The target was bacterial 5-hydroxyisourate hydrolase.

Target sequence: MPAKLSTHVLDTMHGRPAAGVALSLYRLDAAPDAWCLLVQTTTNADGRTDAPLLVADALLAGVYEIRFQIGAYFAALGVTSPTPDAPAFLDEVPIRFGISDPTAAYHVPLLATPWSYGTYRGS

Starting nanobody, numbered sequentially along its chain: QLQLVESGGGLVQAGGSLRLSCTASGSADAMGWFRQGPGKEREFVAVIIVPGGQTYYVDSVKGRFTISRDNAKNTLYLQMNSLKSEDTAVYYCAAFSLDDWESEIYWGKGTRVTVSS

A model of the two together, with the target as the first chain:
């Protein structure tokens, strides 16, 4: 398997891929609390990104965080109606993980409802 | 192609219990139960993340329903206790394969649960 980092988002509330979820990938810089933005994209109709988030030499050992805009996704579907005074229960969902072997393939999916999420290292 | 076969549905009195089963022909990353009541859209009931075993439930069934899985048999269960008339629905098993080269959402044919008062 070529070295890469990929993700996939499932709308568990509706039992379908979560299309149109905005997400950003960051890597932790050497400075404390300094995050370097690497990718900004959205999920396609299959709930995937059109290309892996990172491939080959761009995949480095380090600490990463994918930030999924889950609140906006469910709000656009009319499931929740957040306001500045009453924010969505889940809005930005951060998934932080480490990569120690930059030659491996990593798949980090997200299963989400408006009030819960789950993740794991996939295949 | 992953195939799902549900069983265990039937007629039960309110306050009673049923256990649904769903046997999968292969592995999945997550499995869950959905239901569709008369004249309603299909709704989420419960899901289990296969690695790690985390579970999530719709609020209306919390404390009454328990989702579980037998990894050796590739079988998903839904233990339904304290059943109410509102739980009457066709219950569908779902399996989610979320890998980076092949992803599919698979559905069973459903098993009917009728809760009478």

All structures and effects described here were computed, not measured by experiment.

## Variant 1

Following D29T, P51I and S103G, the binder was predicted to bind less tightly than the starting design. Binder D29 and P51 had rested against target Y120, and binder S103 had hydrogen-bonded to target R48. The variant could not be placed reliably, so the fate of those contacts was unknown.

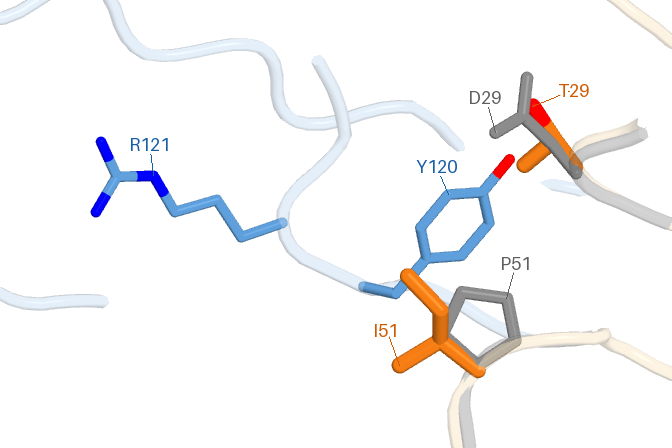
D29T and P51I overlaid on the earlier pose near target Y120 and R121, with old side chains gray, new ones orange and target residues blue. Only one of the repeated predictions is pictured each time, with dashes for its possible hydrogen bonds; only those that persist from model to model count as bonds in the text.

## Variant 2

The L98Y and D99Y substitutions seemed to hurt predicted binding. Binder L98 had nestled among target H8, L10, P109 and L111, while the backbone of binder D99 bonded to target R48. No dependable complex emerged; the bulkier tyrosines may have crowded this site.

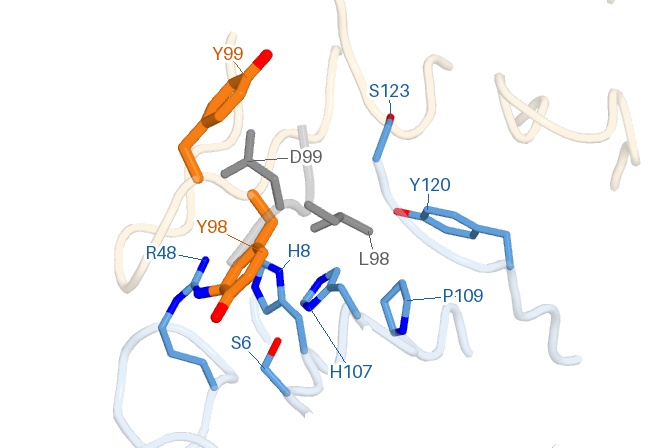
L98Y and D99Y near target H8, R48, H107 and P109.

## Variant 3

With I49L, Y56R and F96V, modelled binding diminished. Binder I49 had contacted target L111 and Y120, binder Y56 had lain along target Y117 and G118, and binder F96 had covered target L10. Poorer hydrophobic fit was a plausible cause, though the new arrangement was uncertain.

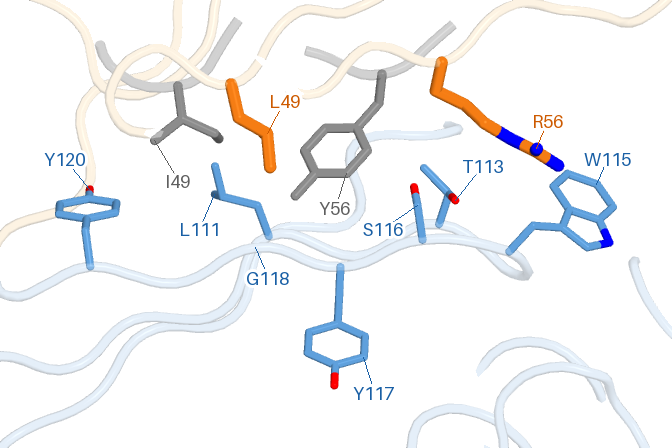
Y56R and I49L near target L111, Y117, G118 and Y120.

## Variant 4

After D99T and E102S, the binder was predicted to bind far more tightly and became the running best. The backbone at binder position 99 switched its hydrogen bonding from target R48 to H8 and H107. Binder D100 gained backbone bonds to target H107 and S123, although binder L98 lost target P109. Binder S102 only grazed the target. Removing negative charge from this acidic loop may have let it settle better, but neither substitution was tested alone.

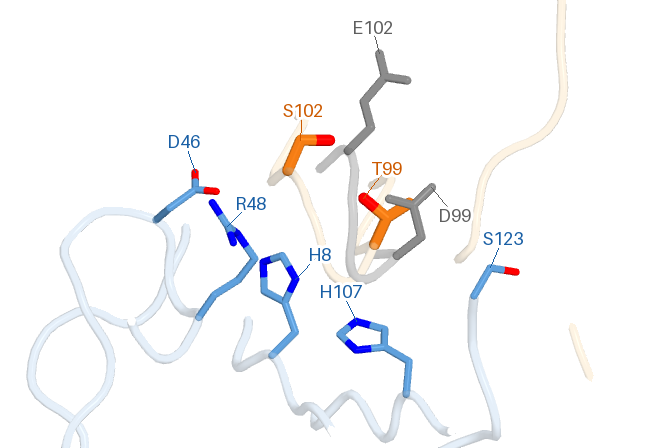
D99T and E102S near target H8, D46, R48 and H107.

## Variant 5

The D29Q, I49L and L98Y substitutions appeared to hurt modelled binding badly, leaving no trustworthy placement. Binder D29 and I49 had both met target Y120, and binder L98 had sat against target H8, L10 and L111. Tyrosine again may have been too large, though I49L had also appeared in an earlier loss.

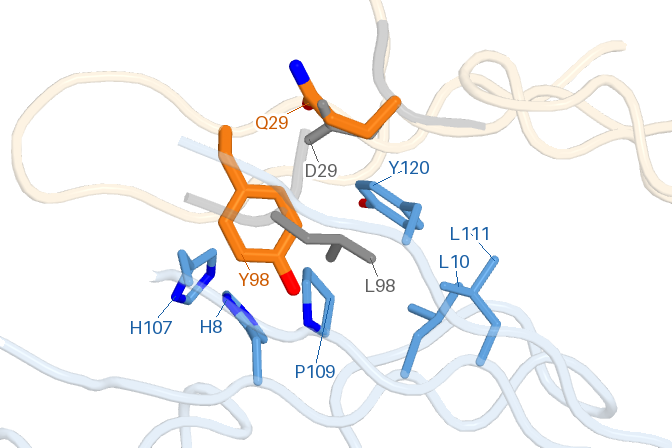
L98Y and D29Q overlaid on the earlier pose near target H8, L10, L111 and Y120.

## Variant 6

With F96D, S102K and I105M, predicted binding fell sharply. Binder F96 had covered target L10 and G15, and binder I105 had leaned on target R16 and P17. The complex was unresolved, but burying aspartate against a leucine would probably be costly.

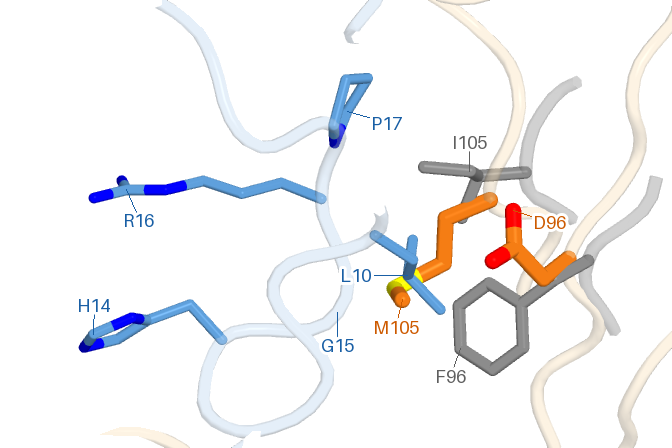
F96D and I105M overlaid on the earlier pose near target L10, G15, R16 and P17.

## Variant 7

Following Y56S, D100L and S103R, the binder was expected to bind far less tightly. Binder D100 had formed a salt bridge with target K4, which leucine could not supply, and serine removed the ring lying along target S116 to G118. Binder S103 had fitted against target D46. Without a reliable structure, the cause stayed open.

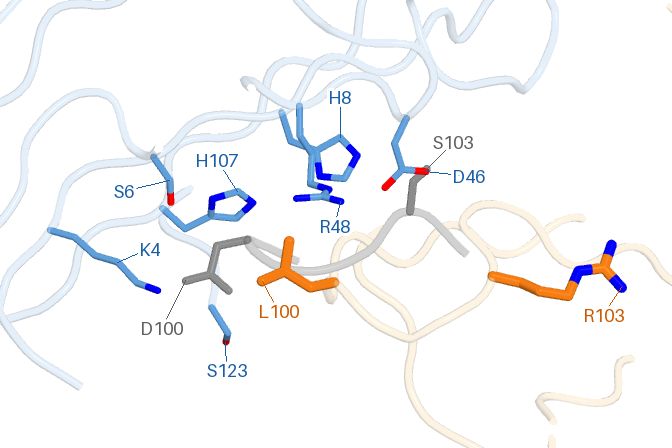
D100L and S103R overlaid on the earlier pose near target K4, D46, R48 and H107.

## Variant 8

The V47A and D100N substitutions seemed to do great harm to computed binding. Alanine shortened a side chain that had touched target T12, and asparagine removed the charge paired with target K4. Either could have mattered, and no convincing binding mode was found.

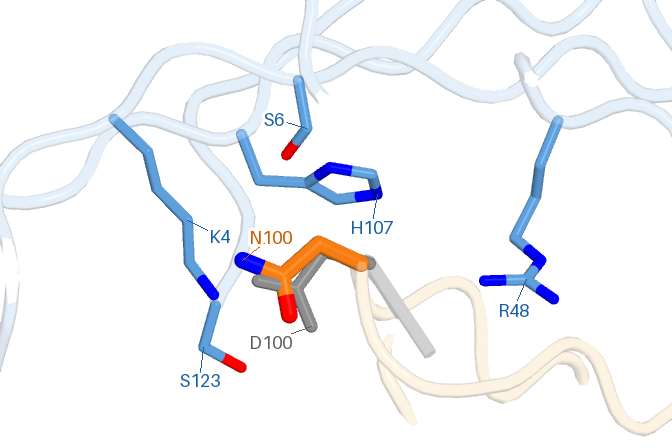
D100N near target K4, R48, H107 and S123.

## Variant 9

With I49V and L98F, modelled binding was greatly diminished. Binder V49 kept target Y120 but lost G118, and binder F98 kept target H8 and L10 but lost L111. Backbone bonds from binder positions 98 to 100 to target H107 also vanished, suggesting that the larger ring, the shorter valine or both had shifted the loop.

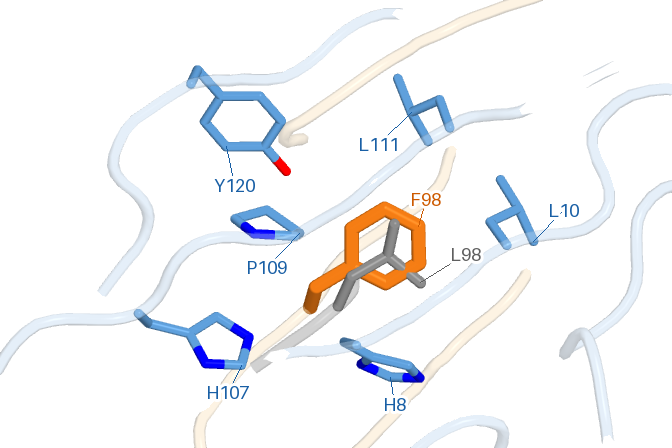
L98F near target H8, L10, H107 and L111.

## Variant 10

After P51V, D100S and W101E, the binder was predicted to bind about as tightly as the running best, which stayed in place. Binder E101 took over the salt bridge to target K4, while binder S100 kept backbone bonds to target R48 and H107. New hydrogen bonds from binder S103 to target H8 and D46 may have offset lost contacts with target Y120 and S123.

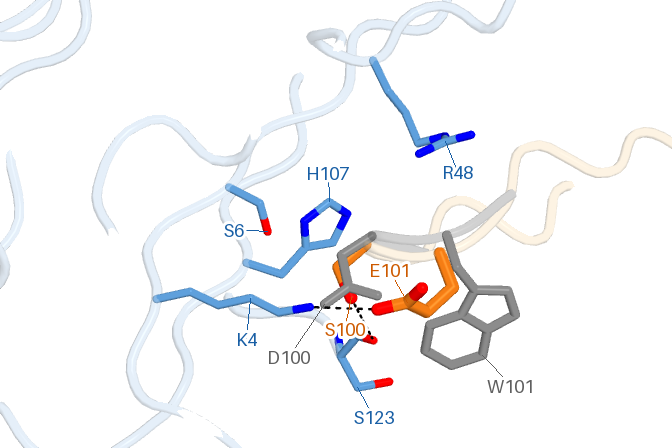
D100S and W101E near target K4, R48 and H107.

## Variant 11

The F96V and D100Y substitutions appeared to hurt predicted binding severely, and the binder's position became uncertain. Valine offered less surface to target L10 and G15, and this time no new acid replaced the one paired with target K4. Both losses plausibly contributed.

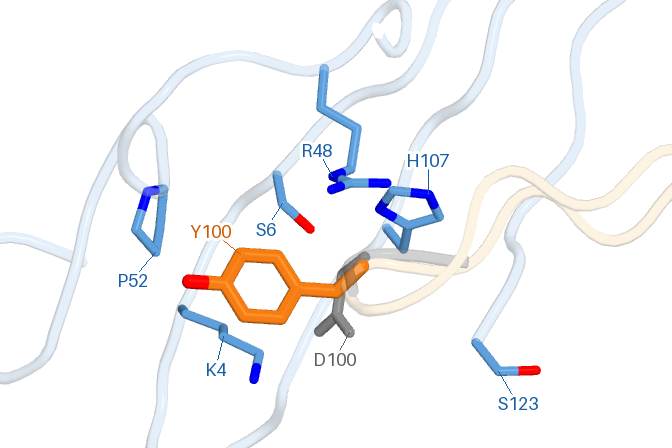
D100Y near target K4, R48, H107 and S123.

## Variant 12

With D100P and W101E, computed binding was enhanced, giving a new running best. Binder P100 lay against target H107 and, like binder E101, kept a backbone bond to target R48. Binder F34, L98 and S103 gained contacts with target T12, P109 and H8, respectively. Neither new residue bridged to target K4, so that salt bridge seemed dispensable. Proline may have stiffened the loop in a suitable shape.

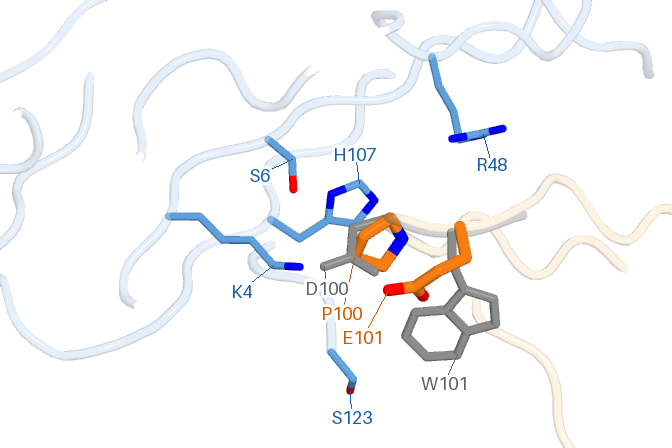
D100P and W101E near target K4, R48, H107 and S123.

## Variant 13

Following A28G, A30V and T55A, predicted affinity roughly matched the running best, and the variant was not kept. Binder V30 reached target L111 and Y120, and binder E101 paired with target K4, but binder Y56 lost its hydrogen bond to target Y117. Gains and losses apparently balanced. Binder positions 28 and 55 made no lasting contact.

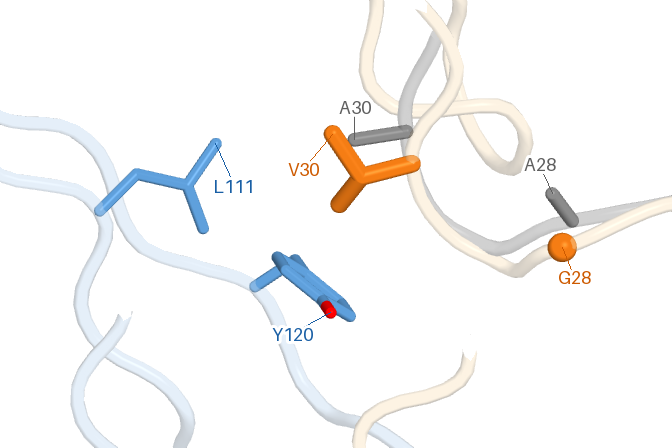
A30V and A28G near target L111 and Y120.

## Variant 14

The P51W and P100E substitutions seemed to hurt modelled binding greatly. Binder E100 gained a salt bridge to target K4 and backbone bonds to target H107 and S123, while binder W51 only brushed target Y120. Binder S103 lost its hydrogen bonds to target H8 and D46. These contacts hardly explained so large a drop; losing the prolines' rigidity might have.

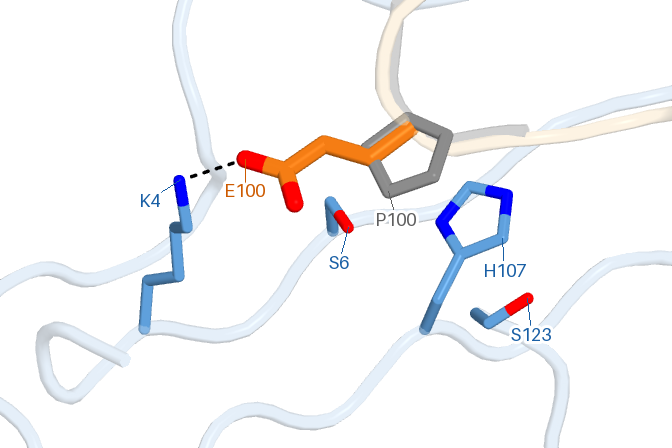
P100E near target K4, H107 and S123.

## Variant 15

With Y56R, T99R and P100L, predicted binding dropped steeply, and no credible complex remained. Binder Y56 had lined target S116 to G118, while the backbones of binder T99 and P100 had bonded to target H8 and R48, respectively. Long, charged arginines and a looser loop may have disturbed these fits.

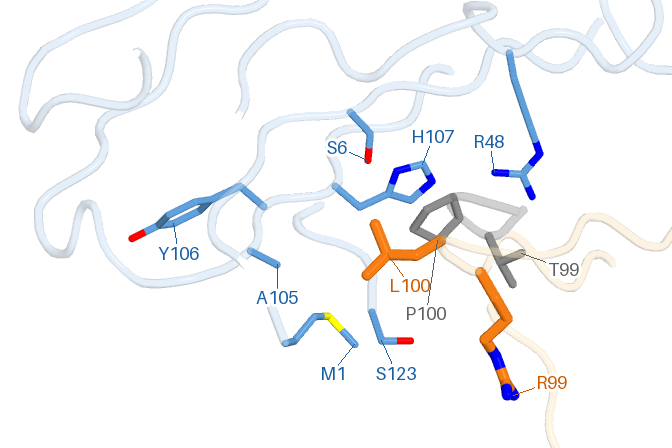
P100L and T99R near target S6, R48 and H107.

## Variant 16

After D29L and A30R, the binder was expected to bind far more weakly. Binder D29 had met target Y120, and binder A30 had just reached target L111. The variant's placement was doubtful, but arginine probably suited that nonpolar patch poorly.

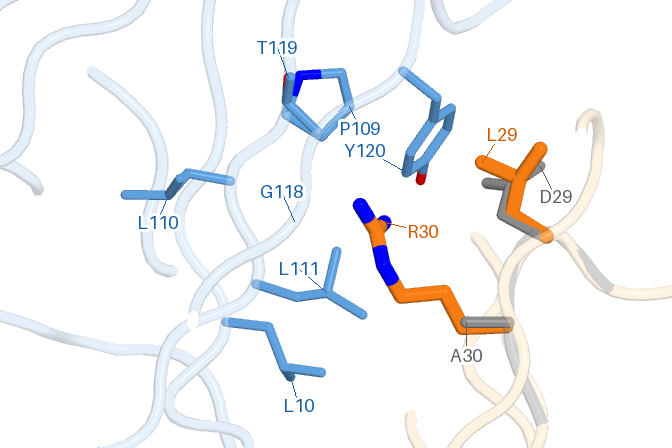
A30R and D29L overlaid on the earlier pose near target L111 and Y120.

## Variant 17

The G52T, T55A and Y56M substitutions seemed to help predicted binding and were carried forward. Binder M56 stayed against target S116 and Y117, while binder Q54 took over the hydrogen bond to the target Y117 backbone. Binder I49 gained target L111, binder T52 skimmed target T119 and Y120, and binder A55 stayed clear. Flexible methionine may have made room for the glutamine, though its effect was not isolated.

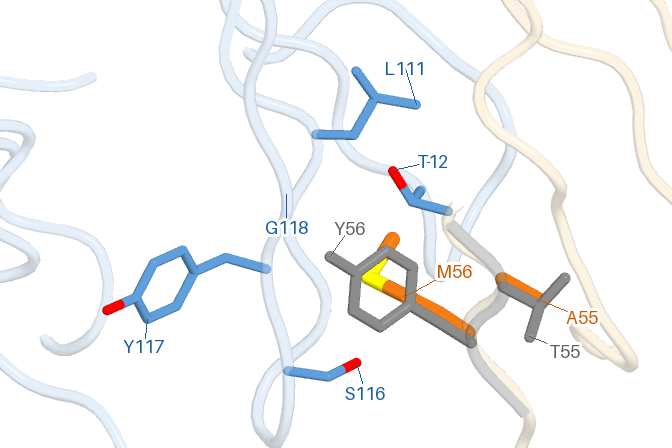
Y56M and T55A near target S116, Y117 and G118.

## Variant 18

With A30Y and Q54L, modelled binding was much diminished. Binder Y30 reached target L111 and Y120, but binder D29 lost target Y120 and binder I49 lost target G118. Binder L54 could not keep the hydrogen bond to target Y117. Crowding, the missing bond or both could have been responsible.

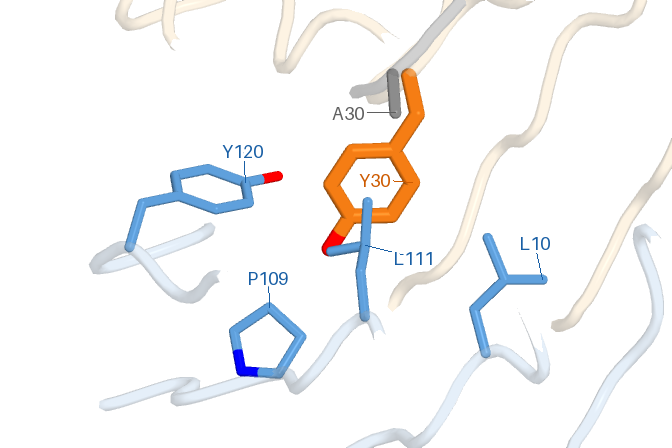
A30Y near target L111 and Y120.

## The final design

Variant 17 was the overall best, predicted to bind far better than the start. It carried G52T, T55A, Y56M, D99T, D100P, W101E and E102S.

Final sequence: QLQLVESGGGLVQAGGSLRLSCTASGSADAMGWFRQGPGKEREFVAVIIVPTGQAMYVDSVKGRFTISRDNAKNTLYLQMNSLKSEDTAVYYCAAFSLTPESSEIYWGKGTRVTVSS

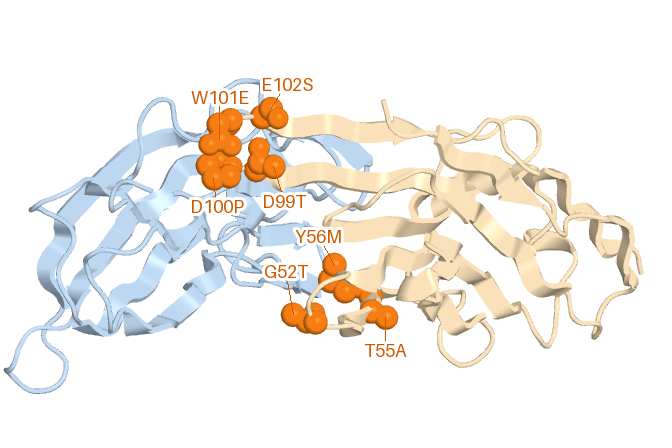
The final complex, with the target pale blue, the binder pale orange and side chains that differ from the start as orange spheres.

The predictions favored a closely fitted hydrophobic center: binder L98 against target H8, L10 and L111, binder F96 over target L10 and G15, and binder I49 against target L111, G118 and Y120. Binder F34, F44, V47, I105 and W107 extended this cover over target T12 to P17.

Around that center, they favored backbone hydrogen bonds from binder positions 98 to 103 to target H8, D46, R48 and H107, with small polar residues at 99, 102 and 103, proline at 100 and glutamate at 101. A salt bridge to target K4 appeared optional. Beside target Y117, the preferred combination was methionine at binder position 56 with a hydrogen-bonding glutamine at 54.

They disfavored binders with aromatics at 98, smaller residues at 96, bulky ones at 30, arginine or serine at 56, or replacements for D29 and I49. Because the substitutions always came in groups, each of these preferences remained an inference.